Antibody substitutions against a Pseudomonadaceae dehydratase

The binder, an antibody Fv, covers a set of strands and adjoining loops on a dehydratase from Pseudomonadaceae. This surface mixes glutamates, arginines and a lysine with uncharged polar and hydrophobic residues. Every structure and binding outcome here comes from prediction, with nothing measured.

Target sequence: MSAMPRTFDDLQVDDCLSLSRSISAADVALFAELCGDDNPLHMDDAFAAGTAFGRRVVHGMFSAALISAVHTRLTGPGFVYVGQNLSFKGPVHIGDTLSVEVRVAEKKAAKQVLVCESRVVNQNGVSVVEGRSALKALGAVSLDA

Starting Fv: VH: EVQLVESGGGLVQPGGSLRLSCAASGFSINDYSMHWVRQAPGKGLEWVGLIRPFSGNTIYDPKFQDRATISADNSKNTAYLQMNSLRAEDTAVYYCARGVLSRFDYWGQGTLVTVSS VL: DIQMTQSPSSLSASVGDRVTITCRASRDISNDLNWYQQKPGKAPKVLIYYTDRLQEGVPSRFSGSGSGTDYTLTISSLQPEDFATYYCLQSFEGPFTFGQGTKVEIK

Predicted complex (target, then binder):
Amino acid sequence: MSAMPRTFDDLQVDDCLSLSRSISAADVALFAELCGDDNPLHMDDAFAAGTAFGRRVVHGMFSAALISAVHTRLTGPGFVYVGQNLSFKGPVHIGDTLSVEVRVAEKKAAKQVLVCESRVVNQNGVSVVEGRSALKALGAVSLDA
Amino acid sequence: EVQLVESGGGLVQPGGSLRLSCAASGFSINDYSMHWVRQAPGKGLEWVGLIRPFSGNTIYDPKFQDRATISADNSKNTAYLQMNSLRAEDTAVYYCARGVLSRFDYWGQGTLVTVSS
Amino acid sequence: DIQMTQSPSSLSASVGDRVTITCRASRDISNDLNWYQQKPGKAPKVLIYYTDRLQEGVPSRFSGSGSGTDYTLTISSLQPEDFATYYCLQSFEGPFTFGQGTKVEIK
Repeated sequence: MSAMPRTFDDLQVDDCLSLSRSISAADVALFAELCGDDNPLHMDDAFAAGTAFGRRVVHGMFSAALISAVHTRLTGPGFVYVGQNLSFKGPVHIGDTLSVEVRVAEKKAAKQVLVCESRVVNQNGVSVVEGRSALKALGAVSLDA
Repeated sequence: EVQLVESGGGLVQPGGSLRLSCAASGFSINDYSMHWVRQAPGKGLEWVGLIRPFSGNTIYDPKFQDRATISADNSKNTAYLQMNSLRAEDTAVYYCARGVLSRFDYWGQGTLVTVSS
Repeated sequence: DIQMTQSPSSLSASVGDRVTITCRASRDISNDLNWYQQKPGKAPKVLIYYTDRLQEGVPSRFSGSGSGTDYTLTISSLQPEDFATYYCLQSFEGPFTFGQGTKVEIK
């Protein structure tokens, strides 16, 4: 089911959503194909074996993309990203289960912007991404816009 | 309003078991991590473990791994802690807490477990 | 496991004093450091999360700072209601670990 539409006034500070997803080799292959990032660090275990990681790691931006999906579930379709900061705090490997949490931290009424905090953790409780994002309410649909 | 209510404490004998419940209201536990934290009389806080009910993922402090089980029942909006092979040092107030973005923002009032012969 | 060393174990201060409590982690915890306040007979409550973010409803006299392994809670002007025990918690990786606590006594 699609997320229910919500307005800026419907969302409150501390509104929160958490979702989990397991990461497969097929997911990584599709992400690399879609975005063009075929860095052998992500695609080739032999290459990654020569790095501090020891085996290939999932794209940090894939983990970050999961945050965007959770934002959509939290706010519904009436918001758009206008900014985001991310810190990549640790590796993600194929087979990991990521839990993605997003919380409304602040509402900026004059600009109709939500500031949200986000965190991605793996199945061992290890923080892999910390994030902070800004989403702008789109308001009523207008053909003139 | 968010509330967490622990129950199931009381007096148990060494070698016995406990099963604690944490009934949540005002939110769905499926959207959060649920944690158990204990505090022995006059001592500091000690993290026991967590469950993420959405995935069923659990993590324990290694000192409890072989005798603790944390579970959740989404239909009852309740998390559980089962501990077996109890010892005197397991005497503590047991809290449940809601985890969000690396912190425990709501706590229950705790339930006392006394392990004594 | 990440060990948290909290200091001091106790302190006495007067109303209006600036109070500083420190935590040191045995490894870099990448700012995943929380501060909790606990009054006798009560559950803890979070004051500060992610090093320096103030929990909603917490007075602005509480602040946090630090990075890497070294973190600090500051109370800029101690009030009578700040009598409590304070704990840091690392939530960077499981098992999550608390510091030993700092008991703050008002003179």

Binder residues carry H: for the heavy chain or L: for the light, and target residues have no prefix. Numbering is sequential along each chain, without an antibody scheme. Each variant is built on and compared with the reference, the best design so far.

Q: What does L:F92Y do in CDR-L3?

A: Predicted binding is weaker. L:F92 rests against K89 and S127 and hydrogen-bonds to S127 through its backbone. Tyrosine adds only a hydroxyl, but the variant cannot be placed reliably, so the cause is unclear.

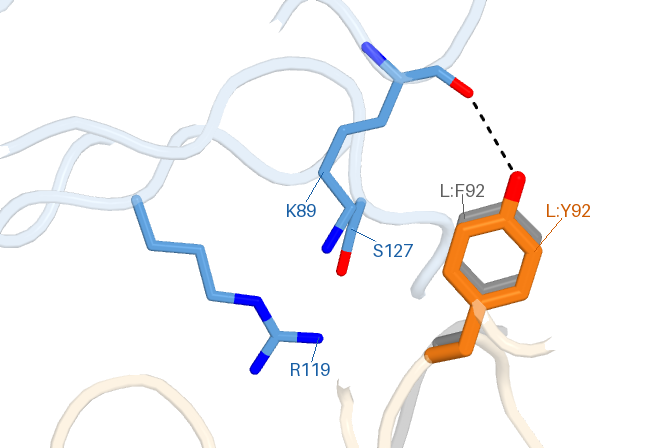
L:F92Y is shown with the old side chain gray, the new one orange, and target residues K89, R119 and S127 blue. The close-ups each come from a single predicted structure, whose polar contacts are dashed; some don't hold up in repeat predictions, and the text doesn't count them.

Q: How does H:R52F fare in CDR-H2?

A: It weakens predicted binding. H:R52 touches S99 and forms a salt bridge with E101, although it lies near the positive R119. With phenylalanine the pose is uncertain, plausibly because that bridge is gone.

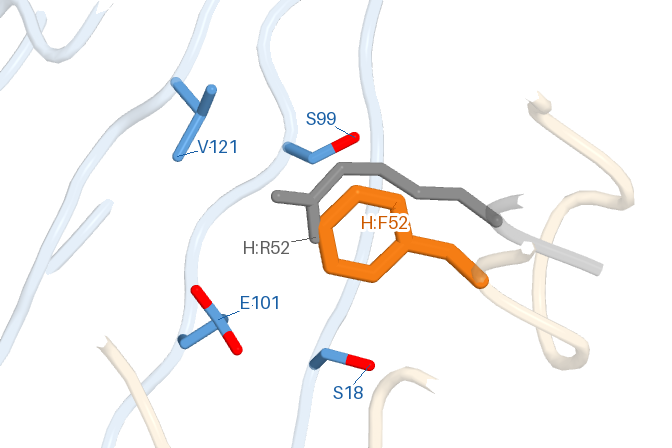
H:R52F is shown with S18, S99, E101 and V121.

Q: What follows from L:E56K in CDR-L2?

A: Predicted binding is much weaker, with no dependable pose. L:E56 has no steady target contact in the reference, so contacts do not explain this. Reversing the charge may matter at longer range.

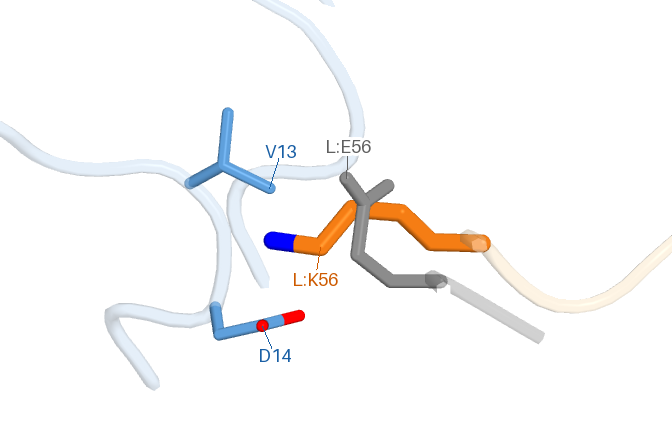
L:E56K is shown with V13 and D14.

Q: What if H:S55K in CDR-H2 accompanies L:F96L in CDR-L3?

A: The pair is predicted to bind much more weakly. H:S55 only grazes S20, as L:F96 does G125, and the variant's placement is unresolved. The added charge, the lost ring or both could be responsible.

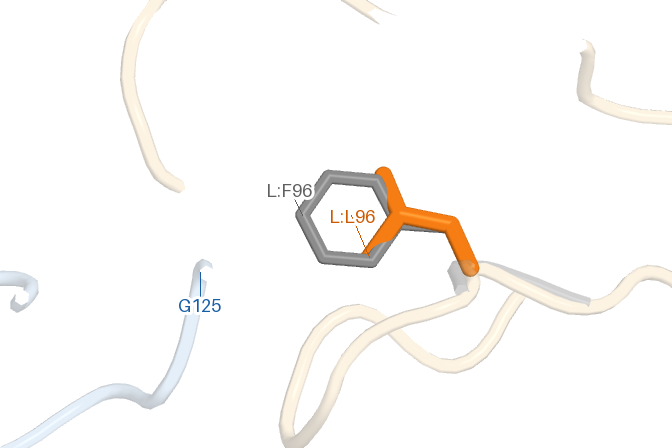
L:F96L is overlaid on the reference pose beside G125.

Q: How about L:S30D in CDR-L1 with L:Y49K in the framework?

A: Much weaker predicted binding follows, and the new contacts are uncertain. The L:S30 backbone hydrogen-bonds to K89, while L:Y49 lies against E117 and hydrogen-bonds to it and R103. Lysine may suit that mixed-charge pair poorly, but neither substitution is tested alone.

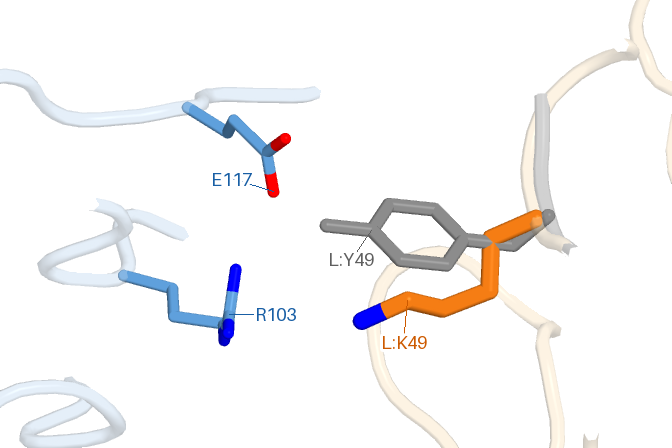
L:Y49K is overlaid on the reference pose beside R103 and E117.

Q: What does H:L101P do in CDR-H3?

A: It makes predicted binding much weaker. H:L101 nestles against E101, R103, E117, S118 and R119, and its backbone hydrogen-bonds to E101. Proline lacks an amide hydrogen and constrains the loop, which may explain why no clear pose emerges.

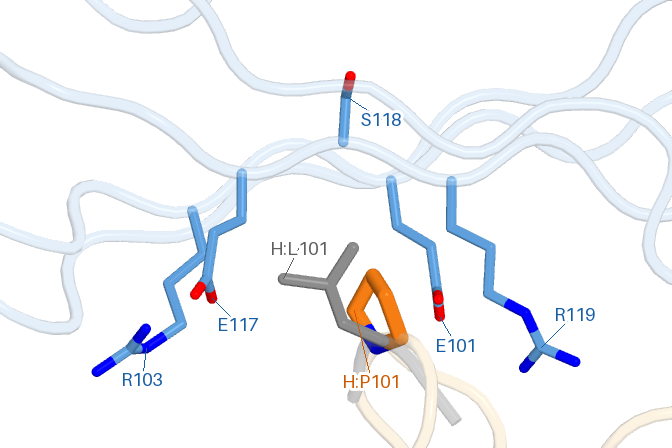
H:L101P is overlaid on the reference pose among E101, R103, E117, S118 and R119.

Q: What happens when H:L101I joins L:D32P in CDR-L1?

A: Binding is predicted to be much weaker, and the docking is unreliable. Isoleucine keeps H:101 hydrophobic, whereas proline removes the L:D32 carboxylate, which pairs with K89 at a position that also hydrogen-bonds to S127. That loss is a plausible cause, though this variant cannot separate the two.

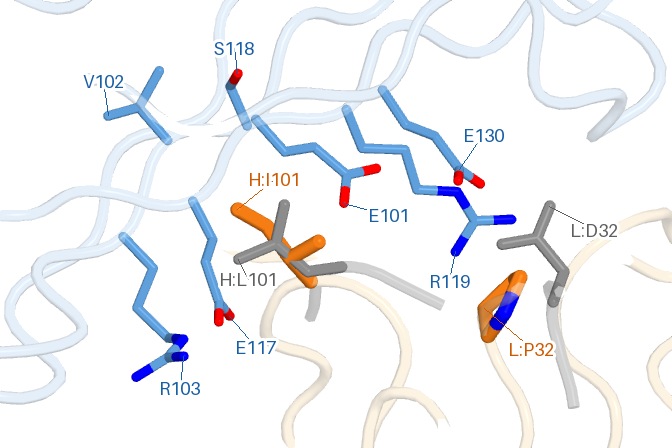
H:L101I and L:D32P are shown with target residues including E101, R103, E117, R119 and E130.

Q: What comes of H:D31N in CDR-H1 together with L:F92Y?

A: Predicted binding is stronger, and this variant becomes the reference. H:D31 only brushes L17 and S18, whereas H:N31 settles against L17. L:Y92 keeps the phenylalanine's contacts and adds a hydrogen bond to the K89 backbone. Elsewhere, L:E56 comes near the similarly charged D14.

Since L:F92Y alone weakens predicted binding, H:D31N helps in its company, perhaps because a neutral amide sits more easily beside leucine. Whether it would help alone is untested.

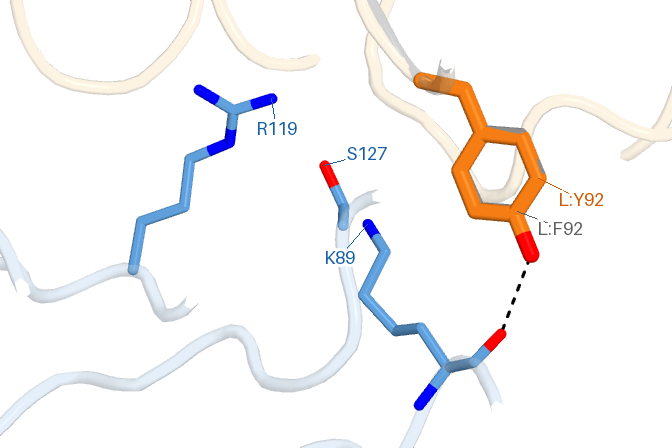
L:F92Y is shown with K89, R119 and S127.

Q: How do H:S33G in CDR-H1 and L:G94H in CDR-L3 fare together?

A: They leave predicted binding much weaker and the pose in doubt. In the reference, H:S33 scarcely reaches E101, and L:G94 shares a backbone hydrogen bond with G125. Histidine may crowd that close approach, or the new glycine may loosen CDR-H1.

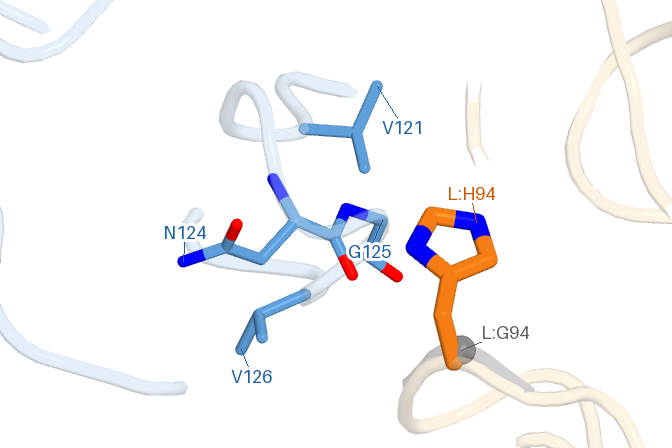
L:G94H is overlaid on the reference pose beside V121, N124, G125 and V126.

Q: What is the effect of H:N57V in CDR-H2?

A: The variant is predicted to bind more weakly. Both side chains lie against Q123, but valine cannot make asparagine's hydrogen bond to the Q123 backbone, which probably accounts for the difference.

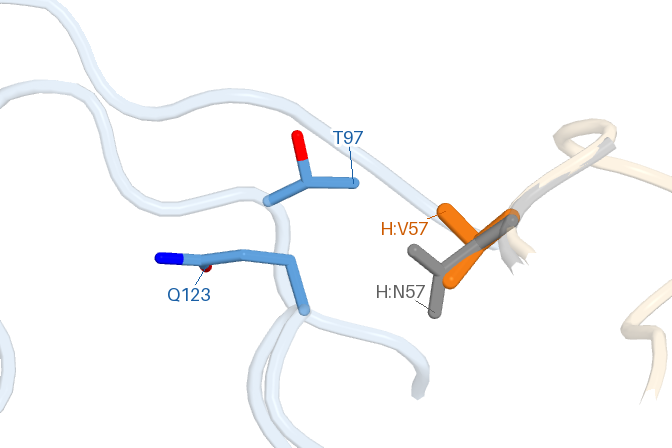
H:N57V is shown with T97 and Q123.

Q: What does H:L101I do by itself?

A: It strengthens predicted binding and is carried forward. H:I101 keeps the backbone hydrogen bond to E101 and the packing against E101, R103, E117 and S118, but leaves R119. Meanwhile H:S102 gains a hydrogen bond to R119, and H:R103 a salt bridge with E117.

Branching nearer the backbone may let these neighbours fit better. The result also points to L:D32P as the trouble in the earlier pairing, although the reference has since changed.

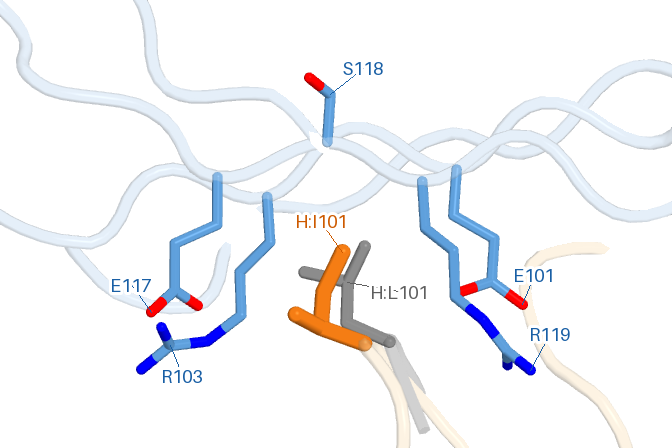
H:L101I is shown with E101, R103, E117, S118 and R119.

Q: How does L:F96Y compare with the reference?

A: Predicted binding is stronger, making this the new reference. L:F96 hardly meets G125, whereas L:Y96 presses against it and hydrogen-bonds to its backbone and to R119. The hydroxyl appears to reach polar partners that the bare ring cannot use.

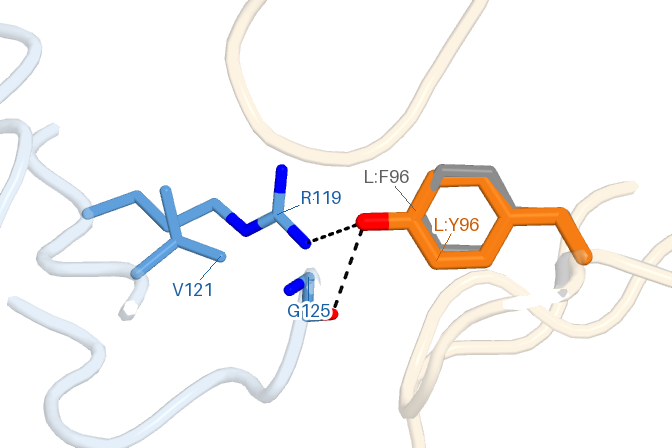
L:F96Y is shown with R119, V121 and G125.

Q: What if H:N31S is combined with L:Y96F?

A: Predicted binding becomes much weaker. H:S31 trades packing against L17 for a backbone hydrogen bond with S18, and L:F96 loses the tyrosine's bonds to R119 and G125. H:V100 gains contact with R103, but L:G94 loses the backbone bond it makes with N124 in this reference. Undoing L:F96Y probably contributes, though the share due to H:N31S is unknown.

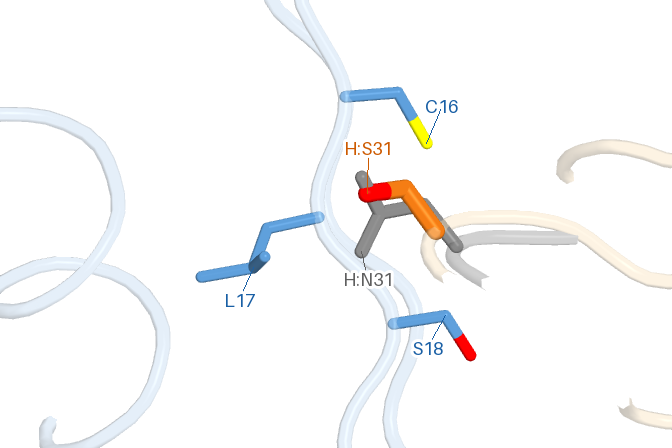
H:N31S is shown with C16, L17 and S18.

Q: What results from H:I101S?

A: The prediction is much weaker binding, without a trustworthy pose. Serine could still offer a backbone hydrogen bond to E101, so the likelier cost is isoleucine's bulk against E101, R103, E117 and S118.

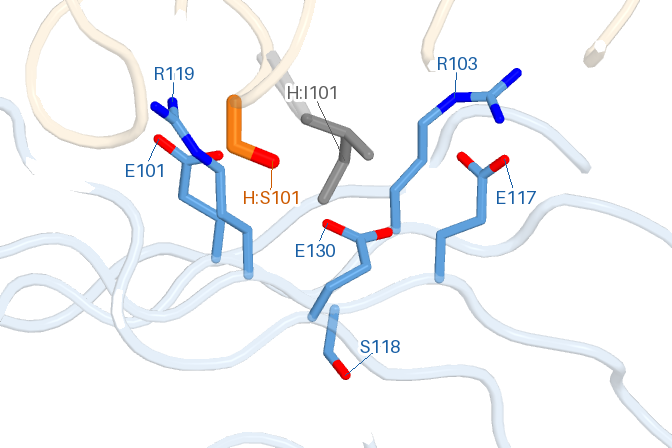
H:I101S is overlaid on the reference pose among E101, R103, E117, S118, R119 and E130.

The best design overall carries H:D31N, H:L101I, L:F92Y and L:F96Y. Its predicted binding is much stronger than that of the starting Fv, and its interface is modelled with confidence.

Final Fv: VH: EVQLVESGGGLVQPGGSLRLSCAASGFSINNYSMHWVRQAPGKGLEWVGLIRPFSGNTIYDPKFQDRATISADNSKNTAYLQMNSLRAEDTAVYYCARGVISRFDYWGQGTLVTVSS VL: DIQMTQSPSSLSASVGDRVTITCRASRDISNDLNWYQQKPGKAPKVLIYYTDRLQEGVPSRFSGSGSGTDYTLTISSLQPEDFATYYCLQSYEGPYTFGQGTKVEIK

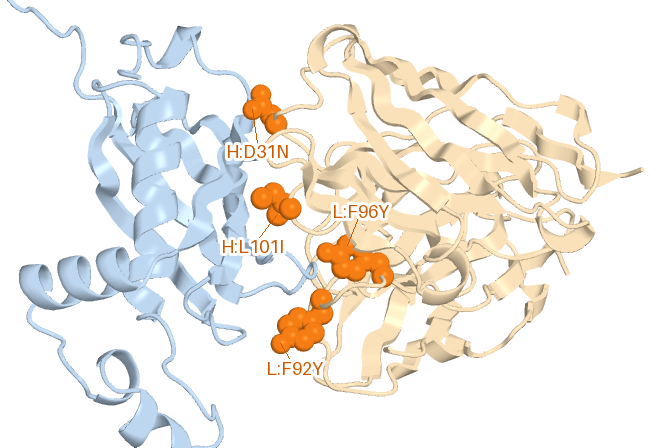
The whole final complex shows the target in pale blue, the binder in pale orange, and side chains that differ from the start as orange spheres.

Against this target, the predictions favor a branched hydrophobic residue at H:101, with isoleucine the best of those tried, probably resting on the nonpolar stems of charged target side chains. Around it they favor complementary charges, with H:R52 facing E101 and L:D32 facing K89. They also favor keeping L:E56, which pairs with R103 in the final model.

Side chains that hydrogen-bond to the backbone of target loops do well in the predictions: H:N57 at Q123, L:Y96 at G125 and, when accompanied by H:N31, L:Y92 at K89. The predictions disfavor proline or serine at H:101, phenylalanine at H:52, valine at H:57 and lysine at L:56. On the less certain evidence of paired substitutions, they also argue against replacing L:D32, L:Y49 or the small L:G94.